Mutations in a nanobody designed against LSm8

The target was the U6 snRNA-associated Sm-like protein LSm8.

Target sequence: MSGLESYVNTTVSIITADGRNFVGTLKGFDQTINIILDESHERVYSMNTGIEQVVLGLHIIRGDNVAVIGQLDESIDSKLDFSTIRGMPLEPVVH

Starting nanobody, numbered sequentially along the chain: EVQLVESGGGLVQPGGSLTLSCAASGFTFADQLMAWYRQAPGKKRELVAGIFADGREFYADSVKGRFTISRDNAKNSVYLQMNSLRAEDTAVYYCAAVQISDDPDHRQKLYWGQGTLVTVSS

Backbone model:
């Protein structure tokens, strides 16, 4: 629907159905809601270390793998100290 | 083997036009997102435009309205029509293809051409 148009050229955070978190600038989407991010990274959670940011650049999120999408709040996000955050990686949505 | 070969670069005056081409081989072209990047001297490589397999286009704000990306799946080619060129458009332009793996642990791989130089100067 047209809801994604409002995200174009904004920084978004996407949670995938397999439990991964991607952050980047939404540059476009197609009719099946495959999403292209630019200047993107994955935020990888673990129990033993801080959040690792894996730089990806241009990255596609398949439409059937999008679980949550939201605009990133830079004022909150910039205050996070990823080196201190711990969490178990999300598990895939299963039956 | 994936190959991307750019052509059409050259010297053009401000306000002029130029068409870049990229011939692709070694993959199923019709299924891939294709893109153009550029890199000016001393700067990072930046996204210029892209086109999804279904033909939807997207552009950097700096080129929107001036550049048009298109594809011809029969010729395995992607094009960049550049109009109203400015000095700041001077860069090496790279064709790129995004390879998406079905492997659940695999990351996408970006393939690059060798680049074609565009110089906008009076």
């Amino acid at each position: 629907m047209s809801g994604l148009e409002s995200y174009v050229n904004t920084t978004v955070s996407i949670i995938t159905a397999d439990g991964r978190n991607f952050v980047g600038t939404l540059k476009g989407f197609d009719q099946t809601i495959n999403i292209i991010l630019d200047e993107s990274h994955e935020r990888v959670y673990s129990m033993n270390t801080g959040i690792e940011q894996v730089v990806l650049g241009l990255h596609i999120i398949r439409g059937d793998n999008v679980a949550v999408i939201g605009q990133l709040d830079e004022s909150i996000d910039s205050k996070l100290d990823f080196s201190t955050i711990r969490g178990m990686p999300l598990e895939p949505v299963v039956h | 083997e994936v190959q991307l070969v750019e052509s059409g670069g050259g010297l053009v005056q401000p306000g002029g036009s130029l068409t870049l081409s990229c011939a692709a081989s070694g993959f199923t072209f019709a299924d891939q997102l294709m893109a153009w990047y550029r890199q000016a001297p001393g700067k990072k490589r930046e996204l210029v435009a892209g086109i999804f397999a279904d033909g939807r286009e997207f552009y950097a704000d700096s080129v929107k309205g001036r550049f048009t990306i298109s594809r011809d799946n029969a010729k395995n080619s992607v094009y960049l029509q550049m109009n109203s060129l400015r000095a700041e458009d001077t860069a090496v332009y790279y064709c790129a293809a995004v390879q998406i793996s079905d492997d659940p642990d695999h990351r996408q791989k970006l393939y690059w051409g060798q680049g074609t130089l565009v110089t906008v100067s009076s």

All structures and binding outcomes described here were computed predictions, not measurements.

The first trial made D54E in the binder's CDR2. Asp54 hydrogen-bonded to the backbone of target Gln31 and lay against the like-charged target Asp30. Predicted binding worsened, so the starting design remained the reference, the best design so far. The mutant could not be placed reliably; its longer side chain may have spoiled the hydrogen bond while keeping the repulsion.

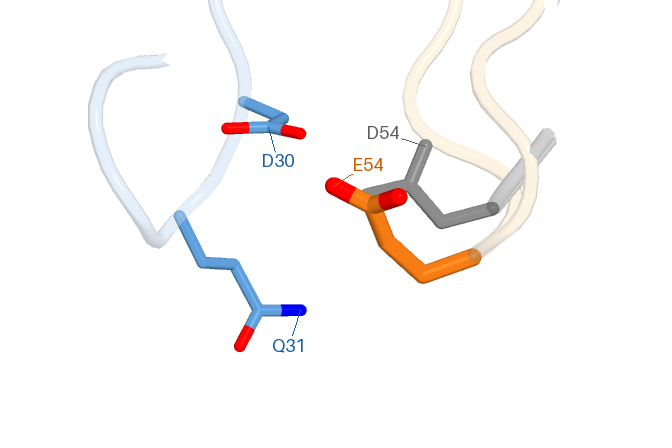
D54E beside target Asp30 and Gln31, with the old side chain gray, the new one orange and target residues blue. Dashes in these pictures mark polar contacts in a single prediction; the description keeps to bonds found in a majority of the models.

The second trial made S101P/D102P in CDR3, where Ser101 grazed target Arg62 and Asp102 formed a salt bridge with it. Following these mutations, the nanobody was predicted to bind more strongly, and it became the reference. Pro101 rested on target Ile60 and Arg62 and hydrogen-bonded to the arginine through its backbone, while Pro102 only brushed it. Binder Ile100 also reached target Asn34. Better packing and a stiffer loop may have outweighed the lost salt bridge.

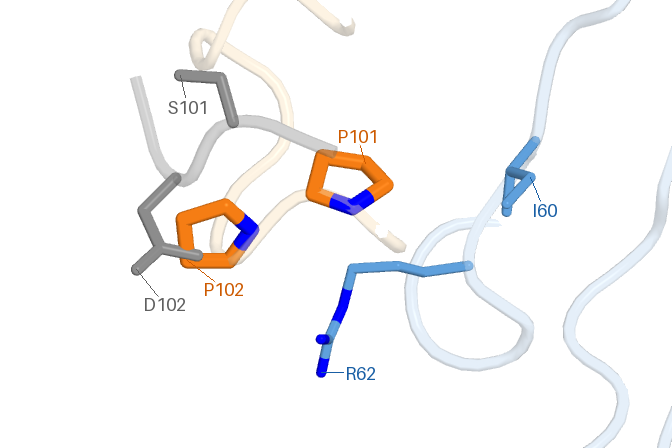
S101P/D102P with target Ile60 and Arg62, the old binder superposed on the new pose.

The third trial, P104W/D105Y, replaced a proline that touched target Asp18 and an aspartate close to that same negative charge. The modelled affinity roughly equalled that of the reference, which was retained. Trp104 met target Asp18 and Asn65 and made a backbone hydrogen bond to target Arg20, whereas Tyr105 found no lasting partner. Extra contact here apparently counted for little.

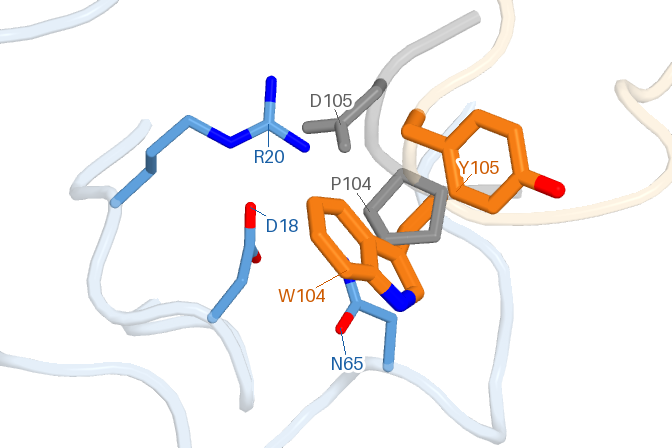
P104W/D105Y with target Asp18, Arg20 and Asn65.

The fourth trial made Q108V in CDR3. Gln108 lay against target His59 and Ile60 and hydrogen-bonded to the latter's backbone. The mutation was predicted to weaken binding. Val108 merely skimmed target Arg62 and Asn65, and the binder shifted, losing the framework hydrogen bond from Tyr37 to target Asp38 and the salt bridge from Lys44 to target Glu39. Short and nonpolar, valine probably could not anchor the loop as glutamine had.

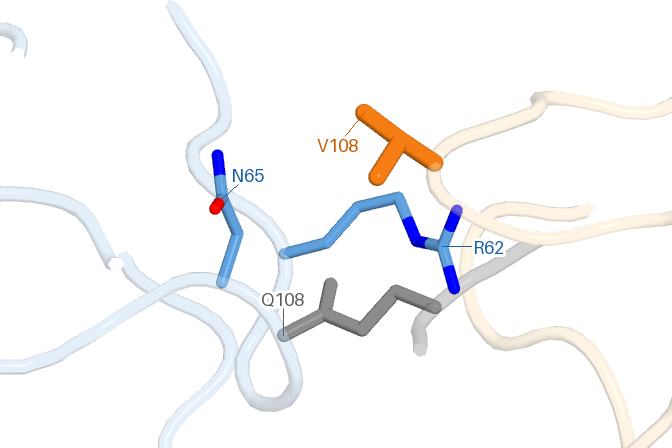
Q108V with target Arg62 and Asn65, the old binder superposed on the new pose.

The fifth trial made R56L in CDR2. Arg56 contacted target Phe29 and Asp30 and hydrogen-bonded to the Phe29 backbone. With leucine in place, the association was expected to be far weaker. No dependable pose emerged, though a purely hydrocarbon side chain may have been ill suited to these polar surroundings.

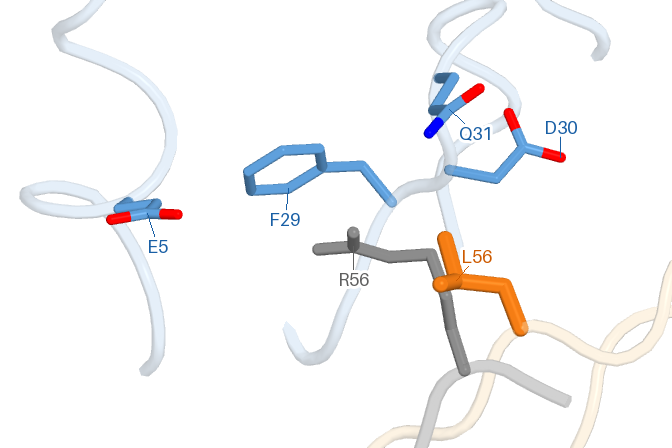
R56L with target Glu5, Phe29, Asp30 and Gln31.

The sixth trial, D54F/P102Y, removed the aspartate that touched target Asp30 and bonded to the target Gln31 backbone, along with the proline that brushed target Arg62. Predicted binding worsened greatly, and the complex could not be modelled with confidence. Phenylalanine removed a charge repulsion but could not supply the hydrogen bond, a possible cause that could not be separated from the effect of Tyr102.

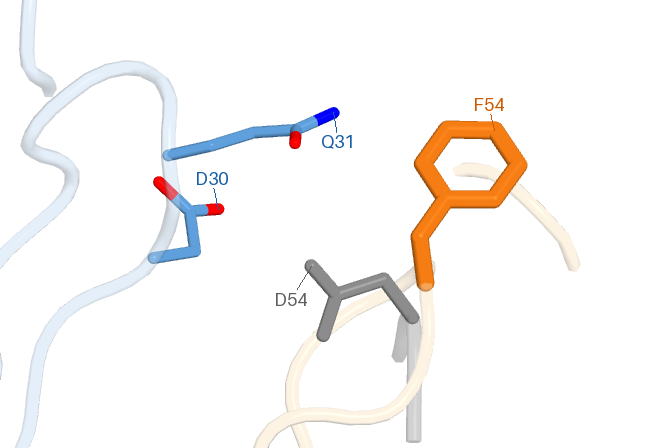
D54F with target Asp30 and Gln31.

The seventh trial made F52Y in CDR2, where Phe52 covered target Gly28, Phe29, Asp30, Asn34 and Ile36. Following this mutation, the nanobody was predicted to bind much more weakly. Its placement was uncertain, but since tyrosine adds only a hydroxyl, the site probably accommodated that extra length or polarity poorly.

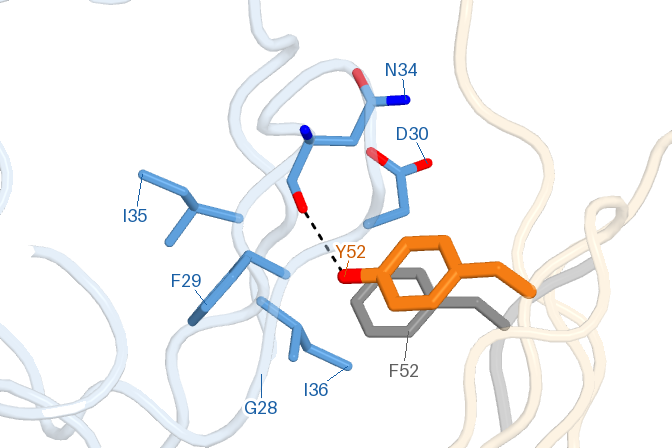
F52Y with target Gly28, Phe29, Asp30, Asn34, Ile35 and Ile36.

The eighth trial combined L33V/F58G. Leu33 in CDR1 touched target Ile36 and Ile60, and Phe58 in CDR2 touched target Lys27 and Ile36. The computed affinity trailed that of the reference by a wide margin, with no trustworthy pose. Both mutations stripped nonpolar surface from around target Ile36, a likely cost, although neither was tested alone.

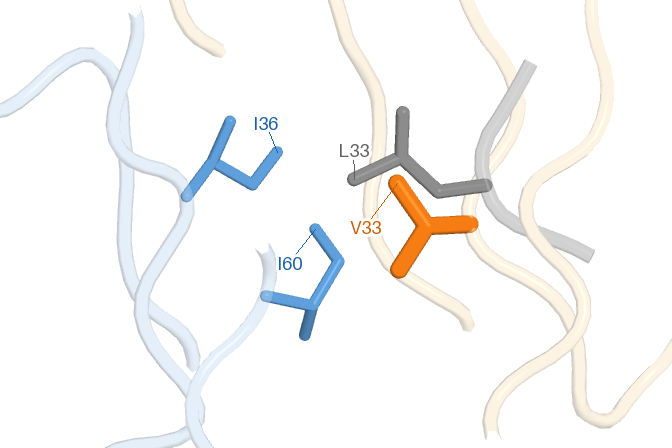
L33V with target Ile36 and Ile60.

The ninth trial, P104N, again replaced the proline lying on target Asp18. It was predicted to leave binding about unchanged and was not carried forward. Asn104 touched and hydrogen-bonded to target Asn65, and its backbone bonded to target Arg20. These bonds may only have repaid the cost of displacing water.

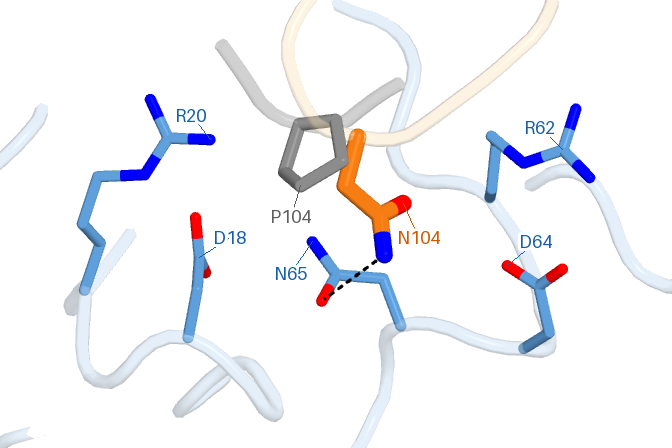
P104N with target Asp18, Arg20, Arg62, Asp64 and Asn65.

The tenth trial made Y59R/P101G. Binder Tyr59 lightly touched target Asn9 and Lys27, while Pro101 engaged target Ile60 and Arg62. With both mutations applied, the association was expected to weaken. Arg59 made no persistent contact, Gly101 scarcely reached target Arg62, and binder Ile100 left target Asn34. Lost packing and a more flexible loop offered one explanation, though Arg59 may have contributed.

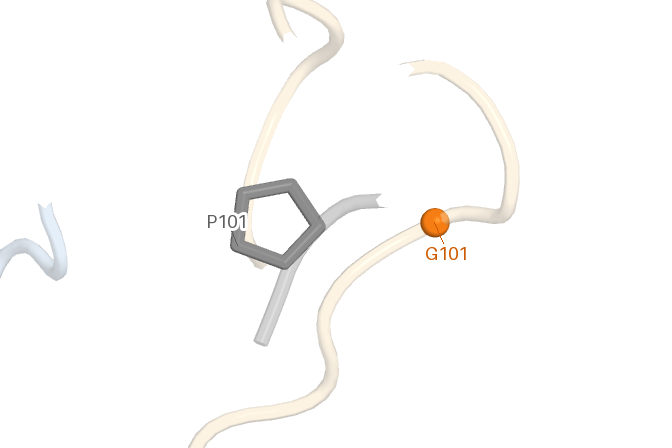
P101G, the old binder superposed on the new pose, with no target residue near enough to be drawn.

The eleventh trial, F52I/P101Y, replaced the ring spanning target Gly28, Phe29, Asp30, Asn34 and Ile36 and the proline on target Ile60 and Arg62. Modelled binding worsened. Ile52 kept only target Phe29 and Ile36, Tyr101 had no stable partner, and binder Asp54 lost its bond to target Gln31. Binder Leu33 and Val98 gained contact with target Leu58, apparently too little to offset the losses at both mutated sites.

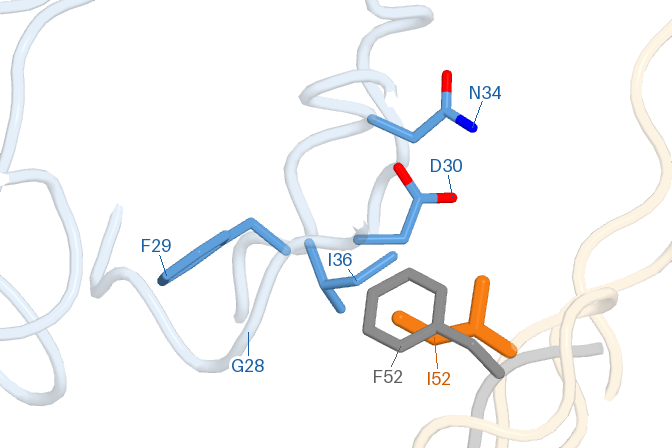
F52I with target Gly28, Phe29, Asp30, Asn34 and Ile36.

The twelfth trial, R56N/Q108S, shortened Arg56, which lay on target Phe29 and Asp30, and Gln108, which lay on target His59 and Ile60. Following these mutations, the nanobody was predicted to bind more weakly. Asn56 and Ser108 preserved the hydrogen bonds to the target backbone at Phe29 and Ile60, respectively, and Ser108 added one to target His59. Both positions lost their packing, however, suggesting that hydrogen bonds alone were insufficient.

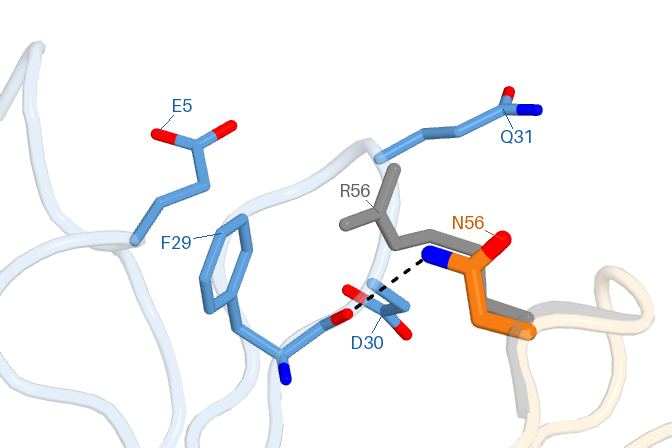
R56N with target Glu5, Phe29, Asp30 and Gln31.

The thirteenth trial made V98L in CDR3, where Val98 rested on target Ile60. The predicted affinity exceeded that of the reference, and the mutant took its place. Leu98 touched the same isoleucine, perhaps filling the space beside it more completely. Elsewhere, binder Asp54 settled against target Gln31 and the binder Tyr59 backbone bonded to target Lys27, but the framework's polar links to target Asp38 and Glu39 lapsed, so the contacts gave no simple explanation.

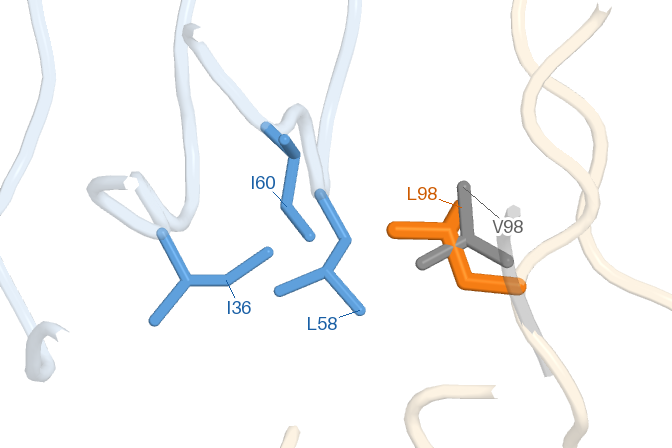
V98L with target Ile36, Leu58 and Ile60.

The fourteenth trial, D105R, reversed the charge of a residue that now had no consistent target contact. It was predicted to leave binding essentially unchanged, and the reference stood. Arg105 only grazed target Arg20 and was probably too peripheral for its charge to matter.

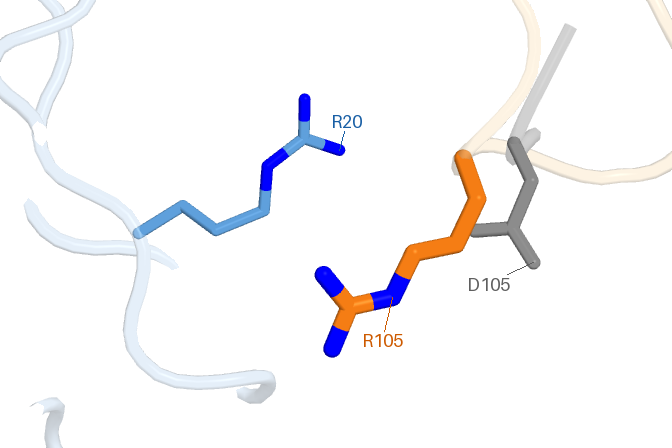
D105R with target Arg20.

The fifteenth trial made Q99D/I100N in CDR3. Gln99 had no regular partner, whereas Ile100 leaned on target Ile60. With these mutations applied, the association was expected to weaken. The binder adopted a different pose, with the Asp99 backbone bonded to target Arg62 and Asn100 lacking any steady contact. Loss of the nonpolar isoleucine was a plausible cause, though this trial did not isolate it.

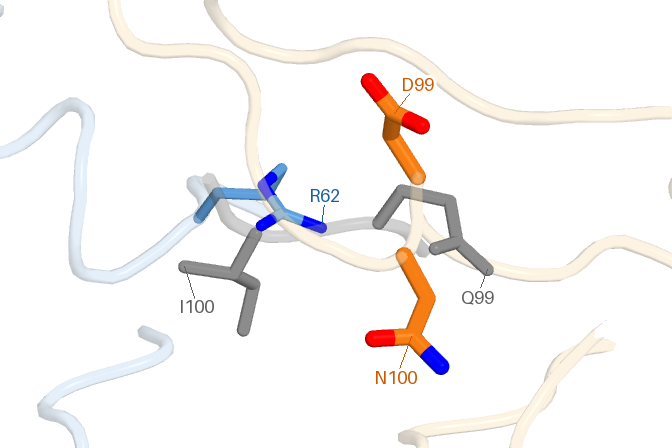
Q99D/I100N with target Arg62, the old binder superposed on the new pose.

The sixteenth trial repeated F52Y in the reference carrying Leu98, where Phe52 covered target Gly28, Phe29, Asp30 and Ile36. Computed binding worsened sharply. Tyr52 kept this packing and hydrogen-bonded to the target backbone at Gly28, Asn34 and Ile36, but the pose shifted and binder Asp54 no longer lay against target Asp30. Burying the hydroxyl and moving the binder probably cost more than the new bonds returned.

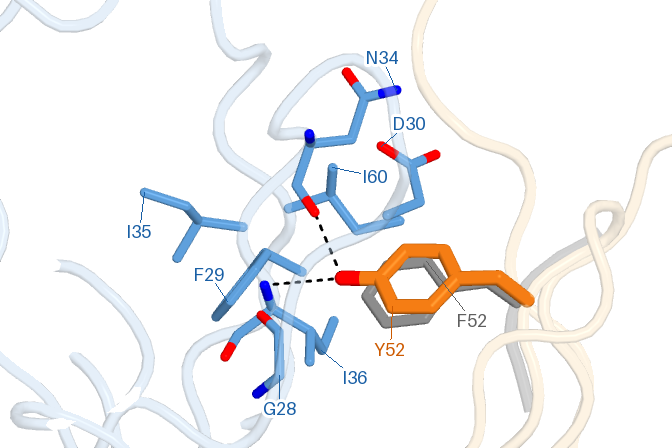
F52Y with target Gly28, Phe29, Asp30, Asn34, Ile35, Ile36 and Ile60.

The seventeenth trial combined R56T/D105R. Arg56 touched target Asp30 and bonded to the target Phe29 backbone, while Asp105 had no lasting contact. Following these mutations, the nanobody was predicted to bind more strongly, and it became the reference. Thr56 stayed against target Asp30 without the backbone bond, and Arg105 remained unengaged. Binder Tyr37, Lys44 and Phe52 regained their links to target Asp38, Glu39 and Asn34, respectively. Because D105R alone had been neutral, R56T was the likelier source of the gain. Threonine may have suited the site by offering both the polarity that leucine lacked and the packing that asparagine had lost.

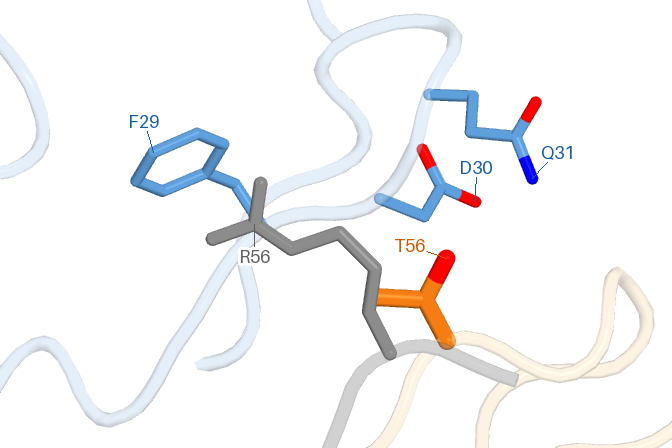
R56T with target Phe29, Asp30 and Gln31.

The eighteenth trial made F52Y/T56R. Phe52 now touched target Gly28, Phe29, Asp30, Asn34, Ile36 and Ile60, and Thr56 touched target Asp30. The modelled affinity fell far below that of the reference. Tyr52 again bonded to the target backbone, and Arg56 recovered its bond to target Phe29 and formed a salt bridge with target Glu5. Binder Asp54, however, lost its packing on target Asp30 and its bond to target Gln31. Earlier trials pointed to tyrosine as the main liability, probably compounded by the loss of threonine.

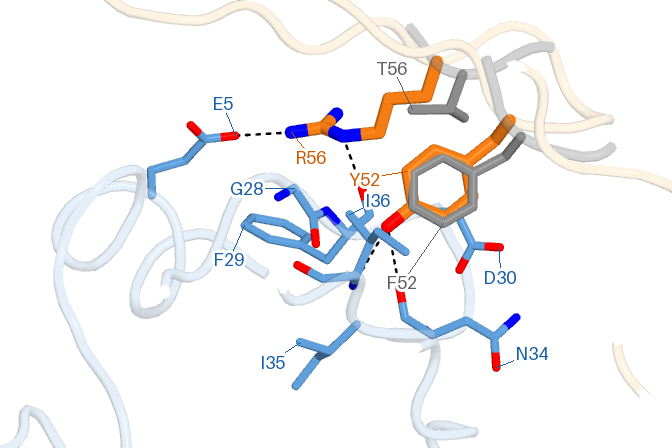
F52Y/T56R with target Glu5, Gly28, Phe29, Asp30, Asn34, Ile35 and Ile36.

The nineteenth trial made I100N alone, replacing the isoleucine that lay on target Ile60. It was predicted to weaken binding greatly. Asn100 instead touched and hydrogen-bonded to target Thr32, and binder Asp54 lost its packing against target Gln31. The new polar contact was apparently a poor substitute for nonpolar cover over target Ile60.

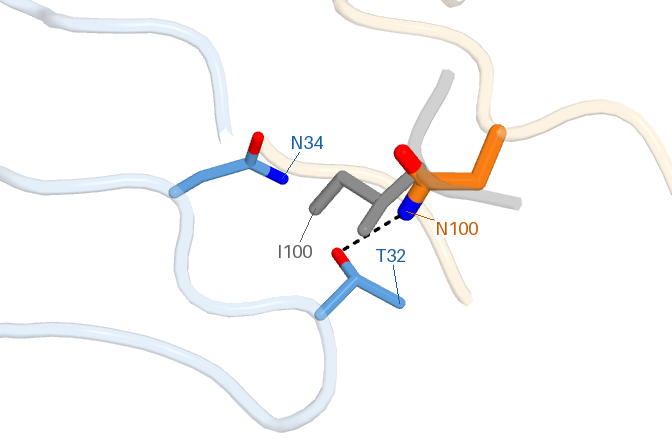
I100N with target Thr32 and Asn34, the old binder superposed on the new pose.

The best design overall came from the seventeenth trial and carried R56T/V98L/S101P/D102P/D105R. It was predicted to bind far better than the starting nanobody, and its interface was modelled with confidence.

Final sequence: EVQLVESGGGLVQPGGSLTLSCAASGFTFADQLMAWYRQAPGKKRELVAGIFADGTEFYADSVKGRFTISRDNAKNSVYLQMNSLRAEDTAVYYCAALQIPPDPRHRQKLYWGQGTLVTVSS

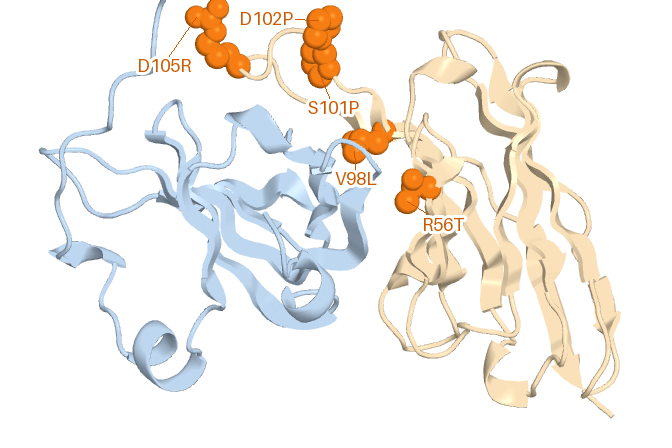
The whole final complex, with the target pale blue, the binder pale orange and side chains that differ from the start as orange spheres.

The predictions favored a binder that covered target Ile36 and Ile60 with well-fitted nonpolar side chains: Leu33 and Phe58 on the former, Leu98 and Ile100 on the latter, and Phe52 reaching both. Around this core they favored polar residues that also packed, with Asp54 and Gln108 bonding to the target backbone and Thr56 lying against target Asp30. The proline pair at binder positions 101 and 102 was preferred, possibly for shaping CDR3, since neither remained a principal contact. Binder Tyr37, Lys44, Leu47, Asp61 and Leu110 completed the interface but were never varied, while positions 104 and 105 tolerated very different side chains.

The predictions argued most clearly against tyrosine at binder position 52, leucine at 56 and asparagine at 100, and also against glutamate at 54, valine at 108 and trimming 33 and 58 together. On this surface they favored preserving close packing over adding hydrogen bonds.